# Reading a minibinder's interface with a putative IsdG-like protein

The target was a putative protein from Alphaproteobacteria, distantly similar to the heme-degrading oxygenase IsdG.

Target sequence: MSKFIAMNRFKVQKGSEKDFEHVWLSRETHLHELPGFVEFHLLKGPEREDHVLYSSHTVWRSKEDFEAWTKSEQFRKAHARAGSGDVKPLYVGHPEFEGFTVLMEQTNDGTSKTPVAAE

Starting minibinder, 91 residues: DDDDDDELDKLLTALYRFLKTGDPDEFIKYLRKFLENGDEDAFYAFLFQFYFYVDGGGDDDDDDDYEKQYEKAFEIIYEVLEEYKKKKKKQ

Predicted complex (target, then binder):
């Protein structure tokens, strides 16, 4: 069973960085309670002409564990305590989602994990 | 960037209207259409837009009704998704 990475990418309007970061840093995600949760990173990326790129990077032991999270009470409980409100747009366009199946892992201890037989 | 933004906008607008009014009819219609026209990544883009949605911090008078509709929205999403998956398997 391959690990799965869920990526949410946000083009945050310049000037809204603090509001966006506050929403994420104040959110109680309950991720540590979920089977198969591996790790989470909120990433600040490059500054562009009209936005700063941010991404959430959530790693799961399997895609099935990710899907169970999206149906869970923990997922529903994680709503709406950020205080920034819905009045001001934070983004250029809409956030995007991509799911990734991990094909190879290499770690600091030198271990490498690949799928069975490269195609 | 694509025409999928228009369908996502319509779905989100219908969802936010449901949260305020309690009438799910447009939300269900747009959700079903969105699932038929989109792929799995499009569905999760919508779902996480709702997950990241921040409203209700200033509306203290009817918090119970808002929370009920918020929970109901997830029930609708899950039920429509299961309905869609059953149709796919039957084929």
């Amino acid at each position: 069973m391959s690990k799965f990475i869920a990526m949410n990418r946000f083009k945050v309007q310049k000037g809204s960085e603090k509001d966006f970061e506050h929403v994420w840093l104040s959110r109680e995600t309950h991720l540590h309670e979920l089977p198969g949760f591996v790790e989470f990173h909120l990433l600040k990326g490059p500054e562009r002409e009209d936005h700063v790129l941010y991404s959430s990077h959530t790693v799961w032991r399997s895609k099935e564990d990710f899907e169970a999270w999206t149906k869970s009470e923990q997922f529903r409980k994680a709503h709406a305590r950020a205080g920034s409100g819905d009045v001001k747009p934070l983004y250029v366009g809409h956030p995007e989602f991509e799911g990734f199946t991990v094909l190879m892992e290499q770690t600091n201890d030198g271990t490498s994990k690949t799928p069975v037989a490269a195609e | 960037d694509d025409d999928d933004d228009d369908e996502l906008d319509k779905l989100l607008t219908a969802l936010y209207r449901f949260l305020k009014t309690g009438d799910p009819d447009e939300f269900i219609k747009y959700l079903r259409k969105f699932l038929e026209n989109g792929d799995e990544d499009a569905f999760y883009a919508f779902l996480f837009q709702f997950y990241f949605y921040v409203d209700g911090g200033g509306d203290d008078d009817d918090d119970d009704d808002y929370e009920k509709q918020y929970e109901k929205a997830f029930e609708i999403i899950y039920e429509v998704l299961e309905e869609y998956k059953k149709k796919k398997k039957k084929q």

The site combined strand residues of the target (Asn8, Phe10, Phe97) with helical ones (Trp24, Phe66, Trp69, Phe75), bordered by polar side chains such as Arg27, Arg76 and His94. The binder met it mainly with its third helix, flanked by the first and fourth.

All structures and outcomes here were computed, not measured, with each change judged from the predicted interface. Every trial began from the parent, the best design up to that point.

## Trial 1: G57Y, E71P, E75D

Computed binding with G57Y, E71P and E75D was about the same as the parent's. The binder's Pro71 gained a backbone hydrogen bond to target Arg76, and its Asp75 a salt bridge to the same arginine, while its loop residue Tyr57 found no lasting partner. The new contacts brought no net benefit, and the parent stayed.

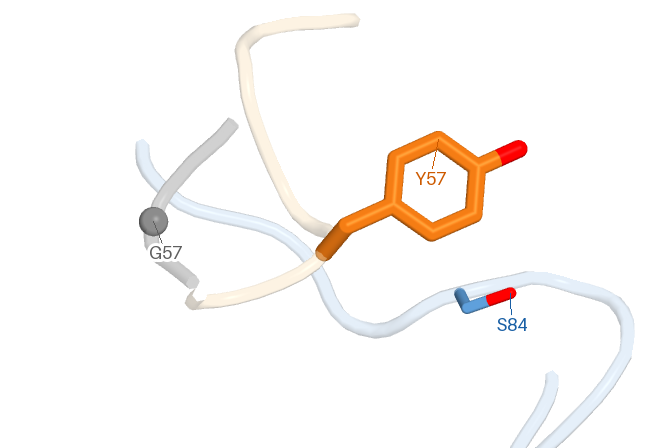
G57Y near target Ser84, with the old binder laid onto the new pose; old side chains are gray, new ones orange and target residues blue. Here and below, any dashes link polar atoms that lie close in one sampled model; the text goes by what most predictions agree on, which may be fewer bonds.

## Trial 2: D5M, F74V

D5M and F74V weakened predicted binding. The binder's Phe74 had rested against target Phe75 and Arg76, but the shorter valine reached only Arg76. Binder position 5 gave up just a marginal contact with target His94, so the lost aromatic packing is the likelier cause.

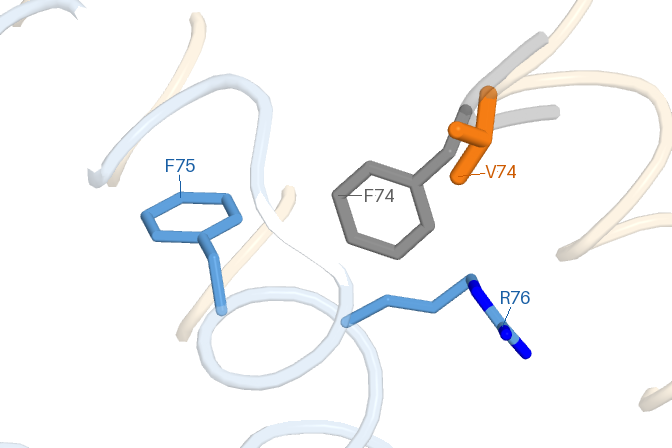
F74V beside target Phe75 and Arg76.

## Trial 3: D5Y, E71P, Y78H

With D5Y, E71P and Y78H, the binder was predicted to bind far more weakly. Its His78 kept the contact with target Lys71 and added a hydrogen bond to the backbone of Thr70. Away from the changes, binder Tyr51 lost its backbone hydrogen bond to target Arg27, and binder Phe52 left target Asn8. Other contacts formed, however, so the size of the drop is hard to explain.

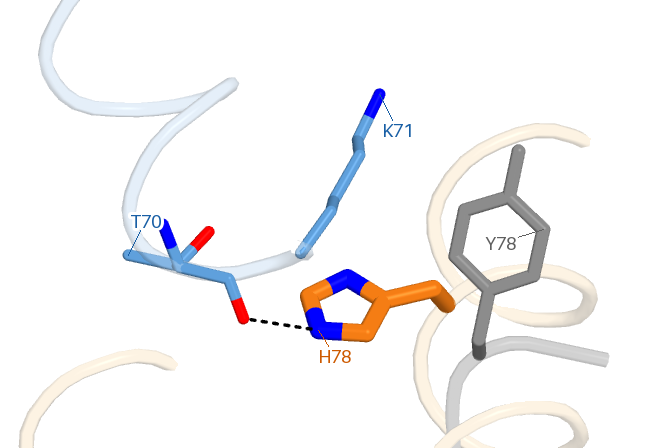
Y78H beside target Thr70 and Lys71.

## Trial 4: G57Y, D59A, Y78H

Predicted affinity with G57Y, D59A and Y78H stayed close to the parent's. Neither loop position held a contact, and binder His78 again met target Thr70 and Lys71. Y78H could therefore be tolerated, which suggests that the previous drop depended on its companions. The parent was kept.

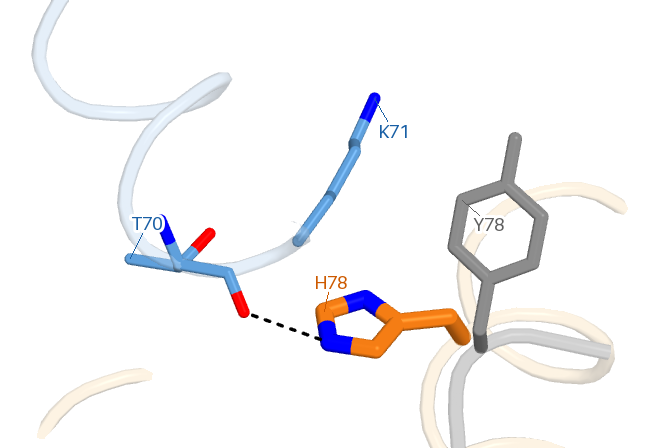
Y78H with target Thr70 and Lys71.

## Trial 5: L12A, F48H, Y78W

L12A, F48H and Y78W greatly destabilized the modelled complex, leaving no reliable pose. In the parent, binder Phe48 sat among target Asn8, Phe66, Trp69, Phe75 and Phe97. A polar histidine would probably suit that aromatic pocket poorly, though the other changes may have contributed.

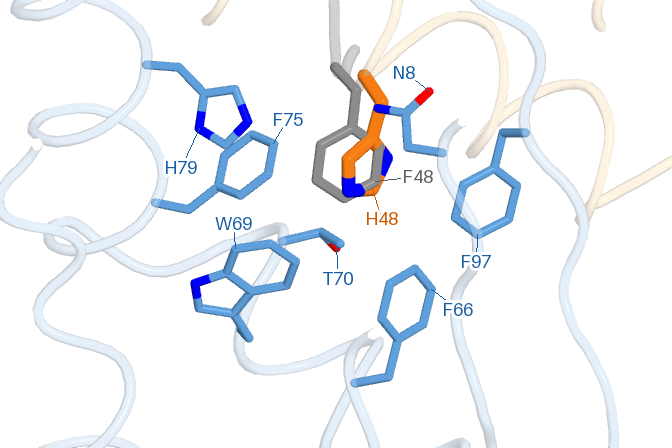
F48H with target Asn8, Phe66, Trp69, Phe75 and Phe97.

## Trial 6: D9P, E40T, F48M

D9P, E40T and F48M gave weaker computed binding. Binder Met48 touched the same pocket residues as phenylalanine had. Meanwhile, the binder's Pro9 lost the hydrogen bond to target His94, and its Thr40 lost the salt bridge to target Lys63, which binder Asp41 took over. Proline can also disturb a helix, so methionine could not be singled out.

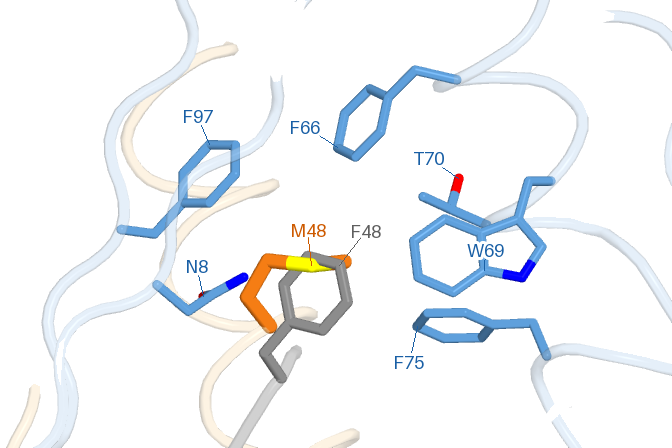
F48M among target Asn8, Phe66, Trp69, Phe75 and Phe97.

## Trial 7: Y44R, L47I, E82P

Y44R, L47I and E82P weakened predicted binding sharply, and the binder could not be placed with confidence. Its Tyr44 had covered target Phe66, Thr70 and Phe97, and its Leu47 had met Thr70 and Phe75. A charge on that largely nonpolar surface, a β-branched side chain and a proline within the fourth helix were all possible liabilities.

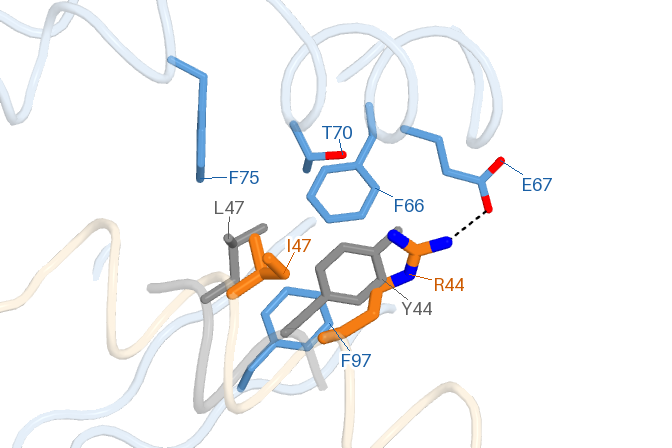
Y44R and L47I with target Phe66, Glu67, Thr70, Phe75 and Phe97.

## Trial 8: Y53F, E67K, F74L

The binder carrying Y53F, E67K and F74L was expected to bind more weakly than the parent. Its Phe53 gained packing against target Phe10 and Tyr91, but its Lys67 lost the hydrogen bond to target His79. Like valine, leucine at binder position 74 failed to reach target Phe75. These losses apparently outweighed the gain.

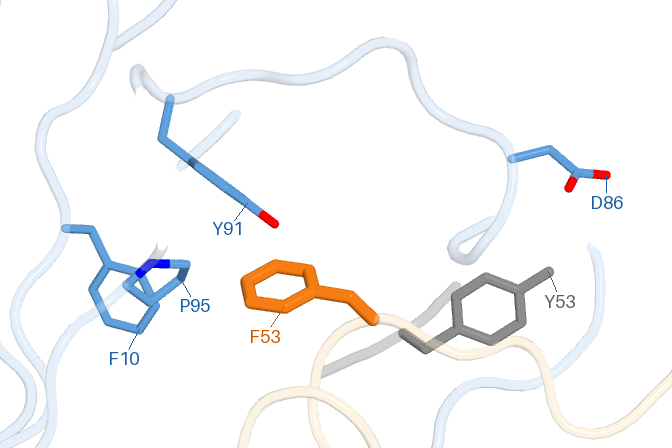
Y53F with target Phe10, Asp86, Tyr91 and Pro95.

## Trial 9: L8D, L47Q

Predicted affinity fell steeply with L8D and L47Q. Binder Asp8 abandoned target His94, and binder Gln47 kept target Phe75 but lost Thr70. The pose moved, and binder Asp9 also lost its hydrogen bond to His94. Both changes put polar groups where leucine had supplied nonpolar packing, which plausibly loosened the fit.

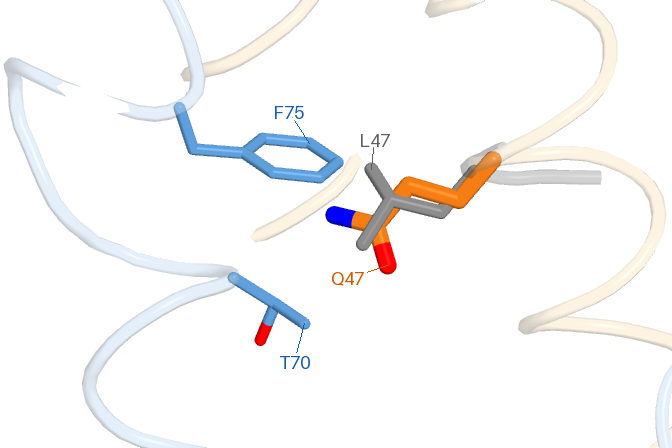
L47Q beside target Thr70 and Phe75.

## Trial 10: Q49T, D55I

Q49T and D55I left the modelled complex about as stable as before. Binder Thr49 added target His94 to its contact with Pro95. At binder position 55, isoleucine removed a negative charge near target Asp86, lay against His79 and made backbone hydrogen bonds to Ala80 and Ala82. These attractive features did not add up to a gain, and the parent stayed.

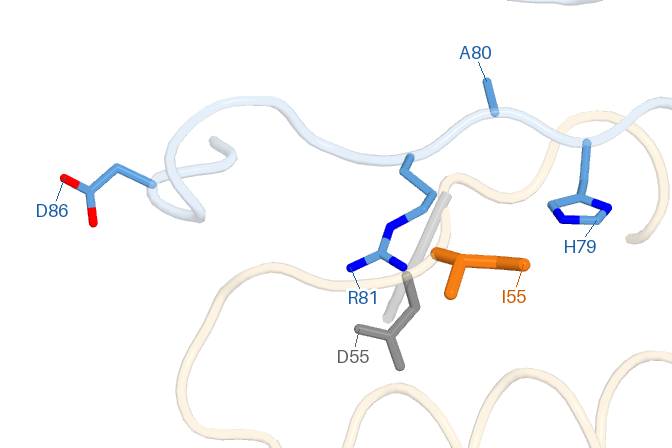
D55I with target His79, Ala80, Arg81 and Asp86.

## Trial 11: D41Q, D55I, G56F

D41Q, D55I and G56F gave tighter computed binding, and this design became the parent. Binder Gly56 had made no steady contact, whereas Phe56 nestled among target Phe10, Phe20, Val23, Trp24, Leu90 and Tyr91. The pose shifted, with binder Ile55 now against target Arg27 and Ala78, and binder Gln41 hydrogen bonding to the backbone of target Gly99. Filling a hydrophobic pocket is the most persuasive explanation, although G56F was never tried alone.

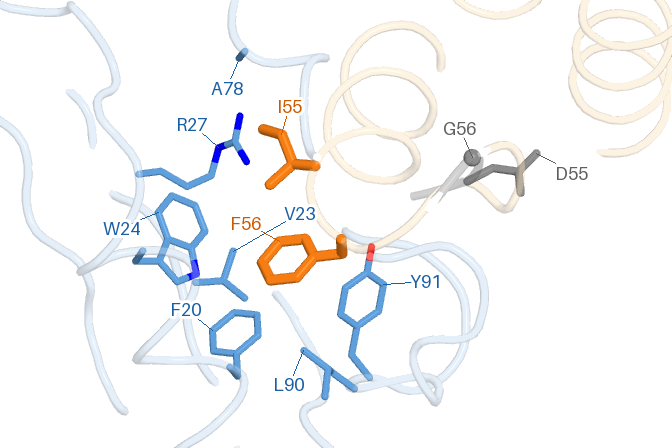
G56F and D55I with target Phe20, Val23, Trp24, Arg27, Ala78, Leu90 and Tyr91, the old binder laid onto the new pose.

## Trial 12: Q41R, F74L, Y78M

Q41R, F74L and Y78M weakened predicted binding relative to the new parent. Binder Arg41 traded its contacts with target Phe97 and Gly99 for a salt bridge to Glu98. Binder Leu74 again missed target Phe75, and binder Met78 only grazed target Thr70, where tyrosine had packed and made a hydrogen bond. The salt bridge seemingly could not repay these losses.

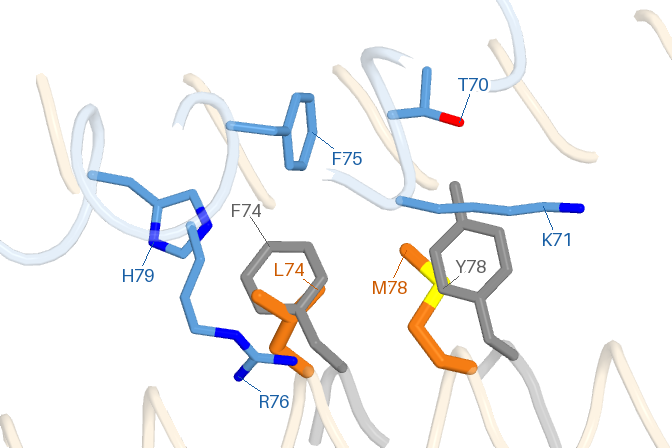
Y78M and F74L with target Thr70, Lys71, Phe75, Arg76 and His79.

## Trial 13: F48Q, F74Y

With F48Q and F74Y, the binder was predicted to bind less strongly. Its Gln48 made a hydrogen bond to target Asn8 but lost Phe66, Thr70 and Phe75. Its Tyr74 kept the old packing and added hydrogen bonds to the backbone of target Thr70 and Lys71. The less completely filled pocket at position 48 was the likelier cost.

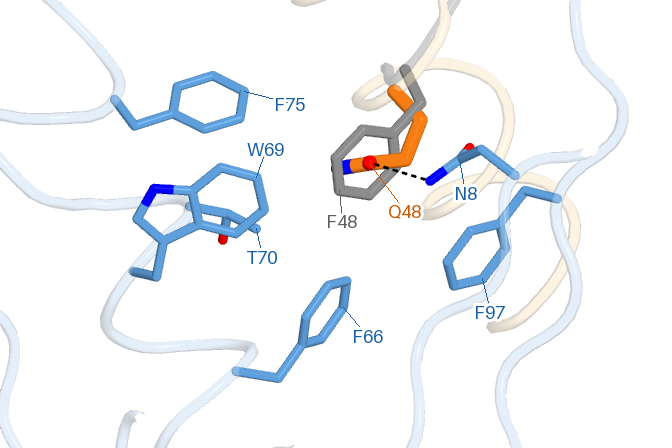
F48Q among target Asn8, Phe66, Trp69, Thr70, Phe75 and Phe97.

## Trial 14: Y51L, Y78D

Predicted affinity declined with Y51L and Y78D. Binder Leu51 held target Phe75 but no longer reached Ala78. Binder Asp78 left target Thr70 and Lys71 for a salt bridge to Arg76, while binder Glu71 lost its own bridge to that arginine. The design thus shed packing and merely exchanged one ion pair for another.

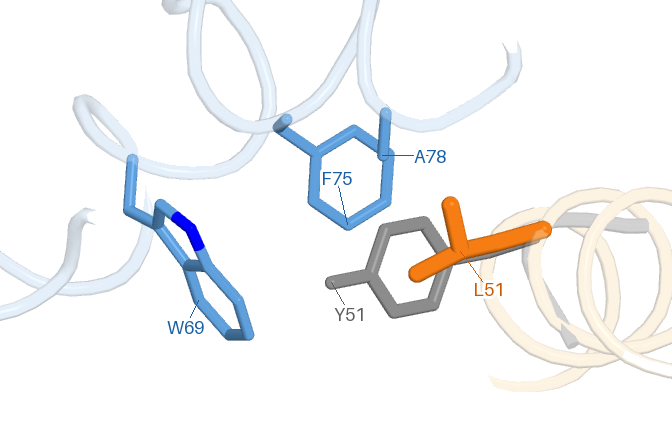
Y51L with target Trp69, Phe75 and Ala78.

## Trial 15: F48Y, E71M

F48Y and E71M severely destabilized the modelled complex, and no dependable pose emerged. Tyrosine adds only a hydroxyl to binder Phe48, but a snug pocket may offer it neither room nor a partner. E71M also removed the charge that paired with target Arg76, so the cause remained uncertain.

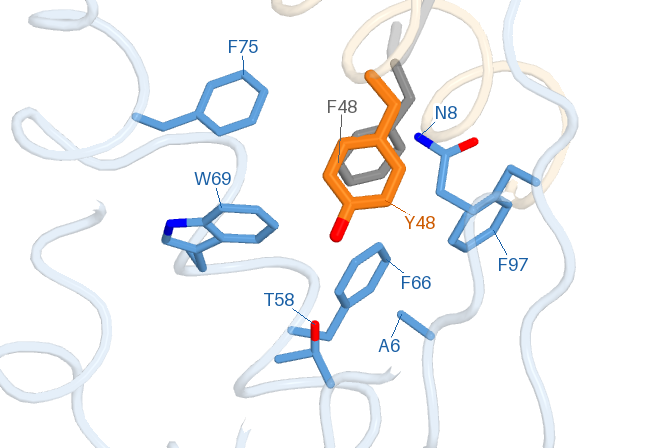
F48Y with target Ala6, Asn8, Thr58, Phe66, Trp69, Phe75 and Phe97.

## Trial 16: I55R, E67S, F74L

Computed binding was far weaker with I55R, E67S and F74L. Binder Arg55 lost target Ala78 and, despite a backbone hydrogen bond, set a positive side chain against target Arg27. Binder Ser67 made no lasting contact, Leu74 once more missed target Phe75, and the bridge from binder Glu71 to target Arg76 disappeared. Charge repulsion may have compounded the lost packing.

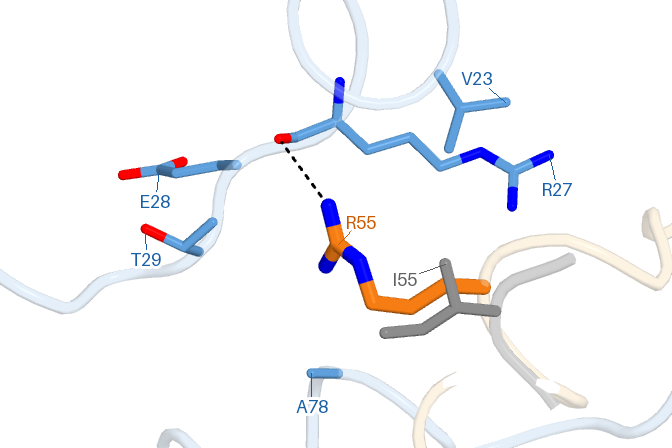
I55R with target Val23, Arg27, Glu28, Thr29 and Ala78.

## Trial 17: A45N, Q49T

A45N and Q49T strengthened predicted binding, and both were kept. Binder Ala45 had only brushed target Phe97, whereas Asn45 made a hydrogen bond to its backbone. Binder Thr49 retained target His94 and Pro95, binder Leu8 returned to His94, and binder Phe56 lost target Phe10. An amide suits an exposed strand backbone, which points to Asn45, but the two changes were not separated.

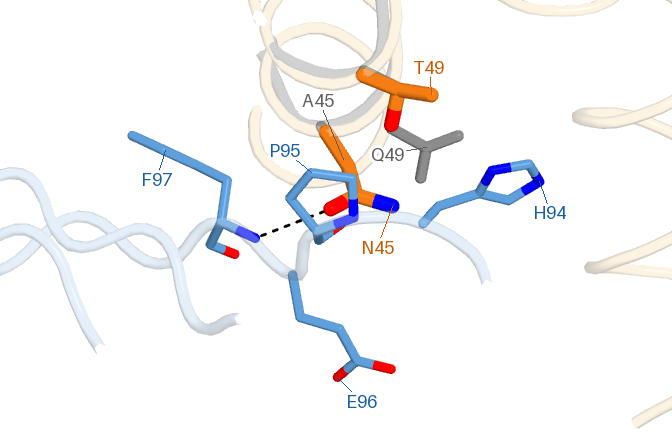
Q49T and A45N beside target His94, Pro95, Glu96 and Phe97.

## What this target wants from a binder

The design from trial 17 was the best overall. It carried D41Q, A45N, Q49T, D55I and G56F, all in the third helix, and was predicted to bind better than the start, with a confidently modelled interface.

Final sequence: DDDDDDELDKLLTALYRFLKTGDPDEFIKYLRKFLENGDEQAFYNFLFTFYFYVIFGGDDDDDDDYEKQYEKAFEIIYEVLEEYKKKKKKQ

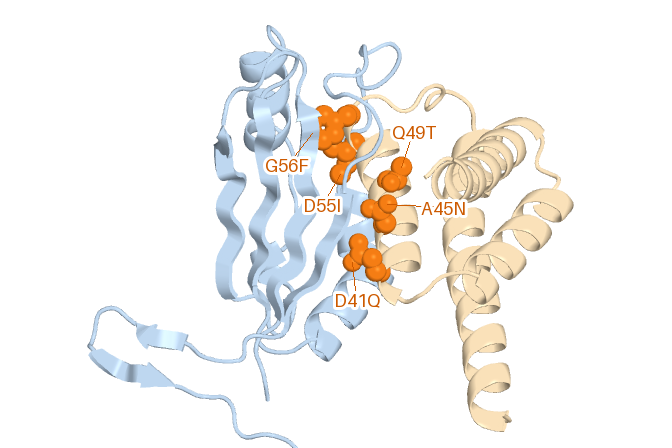
The final complex, with the target pale blue, the binder pale orange and side chains that differ from the start as orange spheres.

The predictions favor phenylalanine at binder position 48, among target Phe66, Trp69, Phe75 and Phe97, and at position 56, against target Phe20, Val23, Trp24, Leu90 and Tyr91. Around these anchors they favor aromatic rings at binder positions 44, 51, 52 and 74, leucine at 8 and 47, and a nonpolar side chain at 55. At the margins, they favor binder amides at 41 and 45 facing the backbone of target Phe97, and tyrosine at 78 beside target Thr70, though histidine was tolerated there in the starting design.

Because changes came in groups, these preferences are inferences. The predictions argue against replacing binder Phe48, shrinking Phe74, putting a positive charge beside target Arg27, or trading close nonpolar packing for an extra salt bridge or hydrogen bond.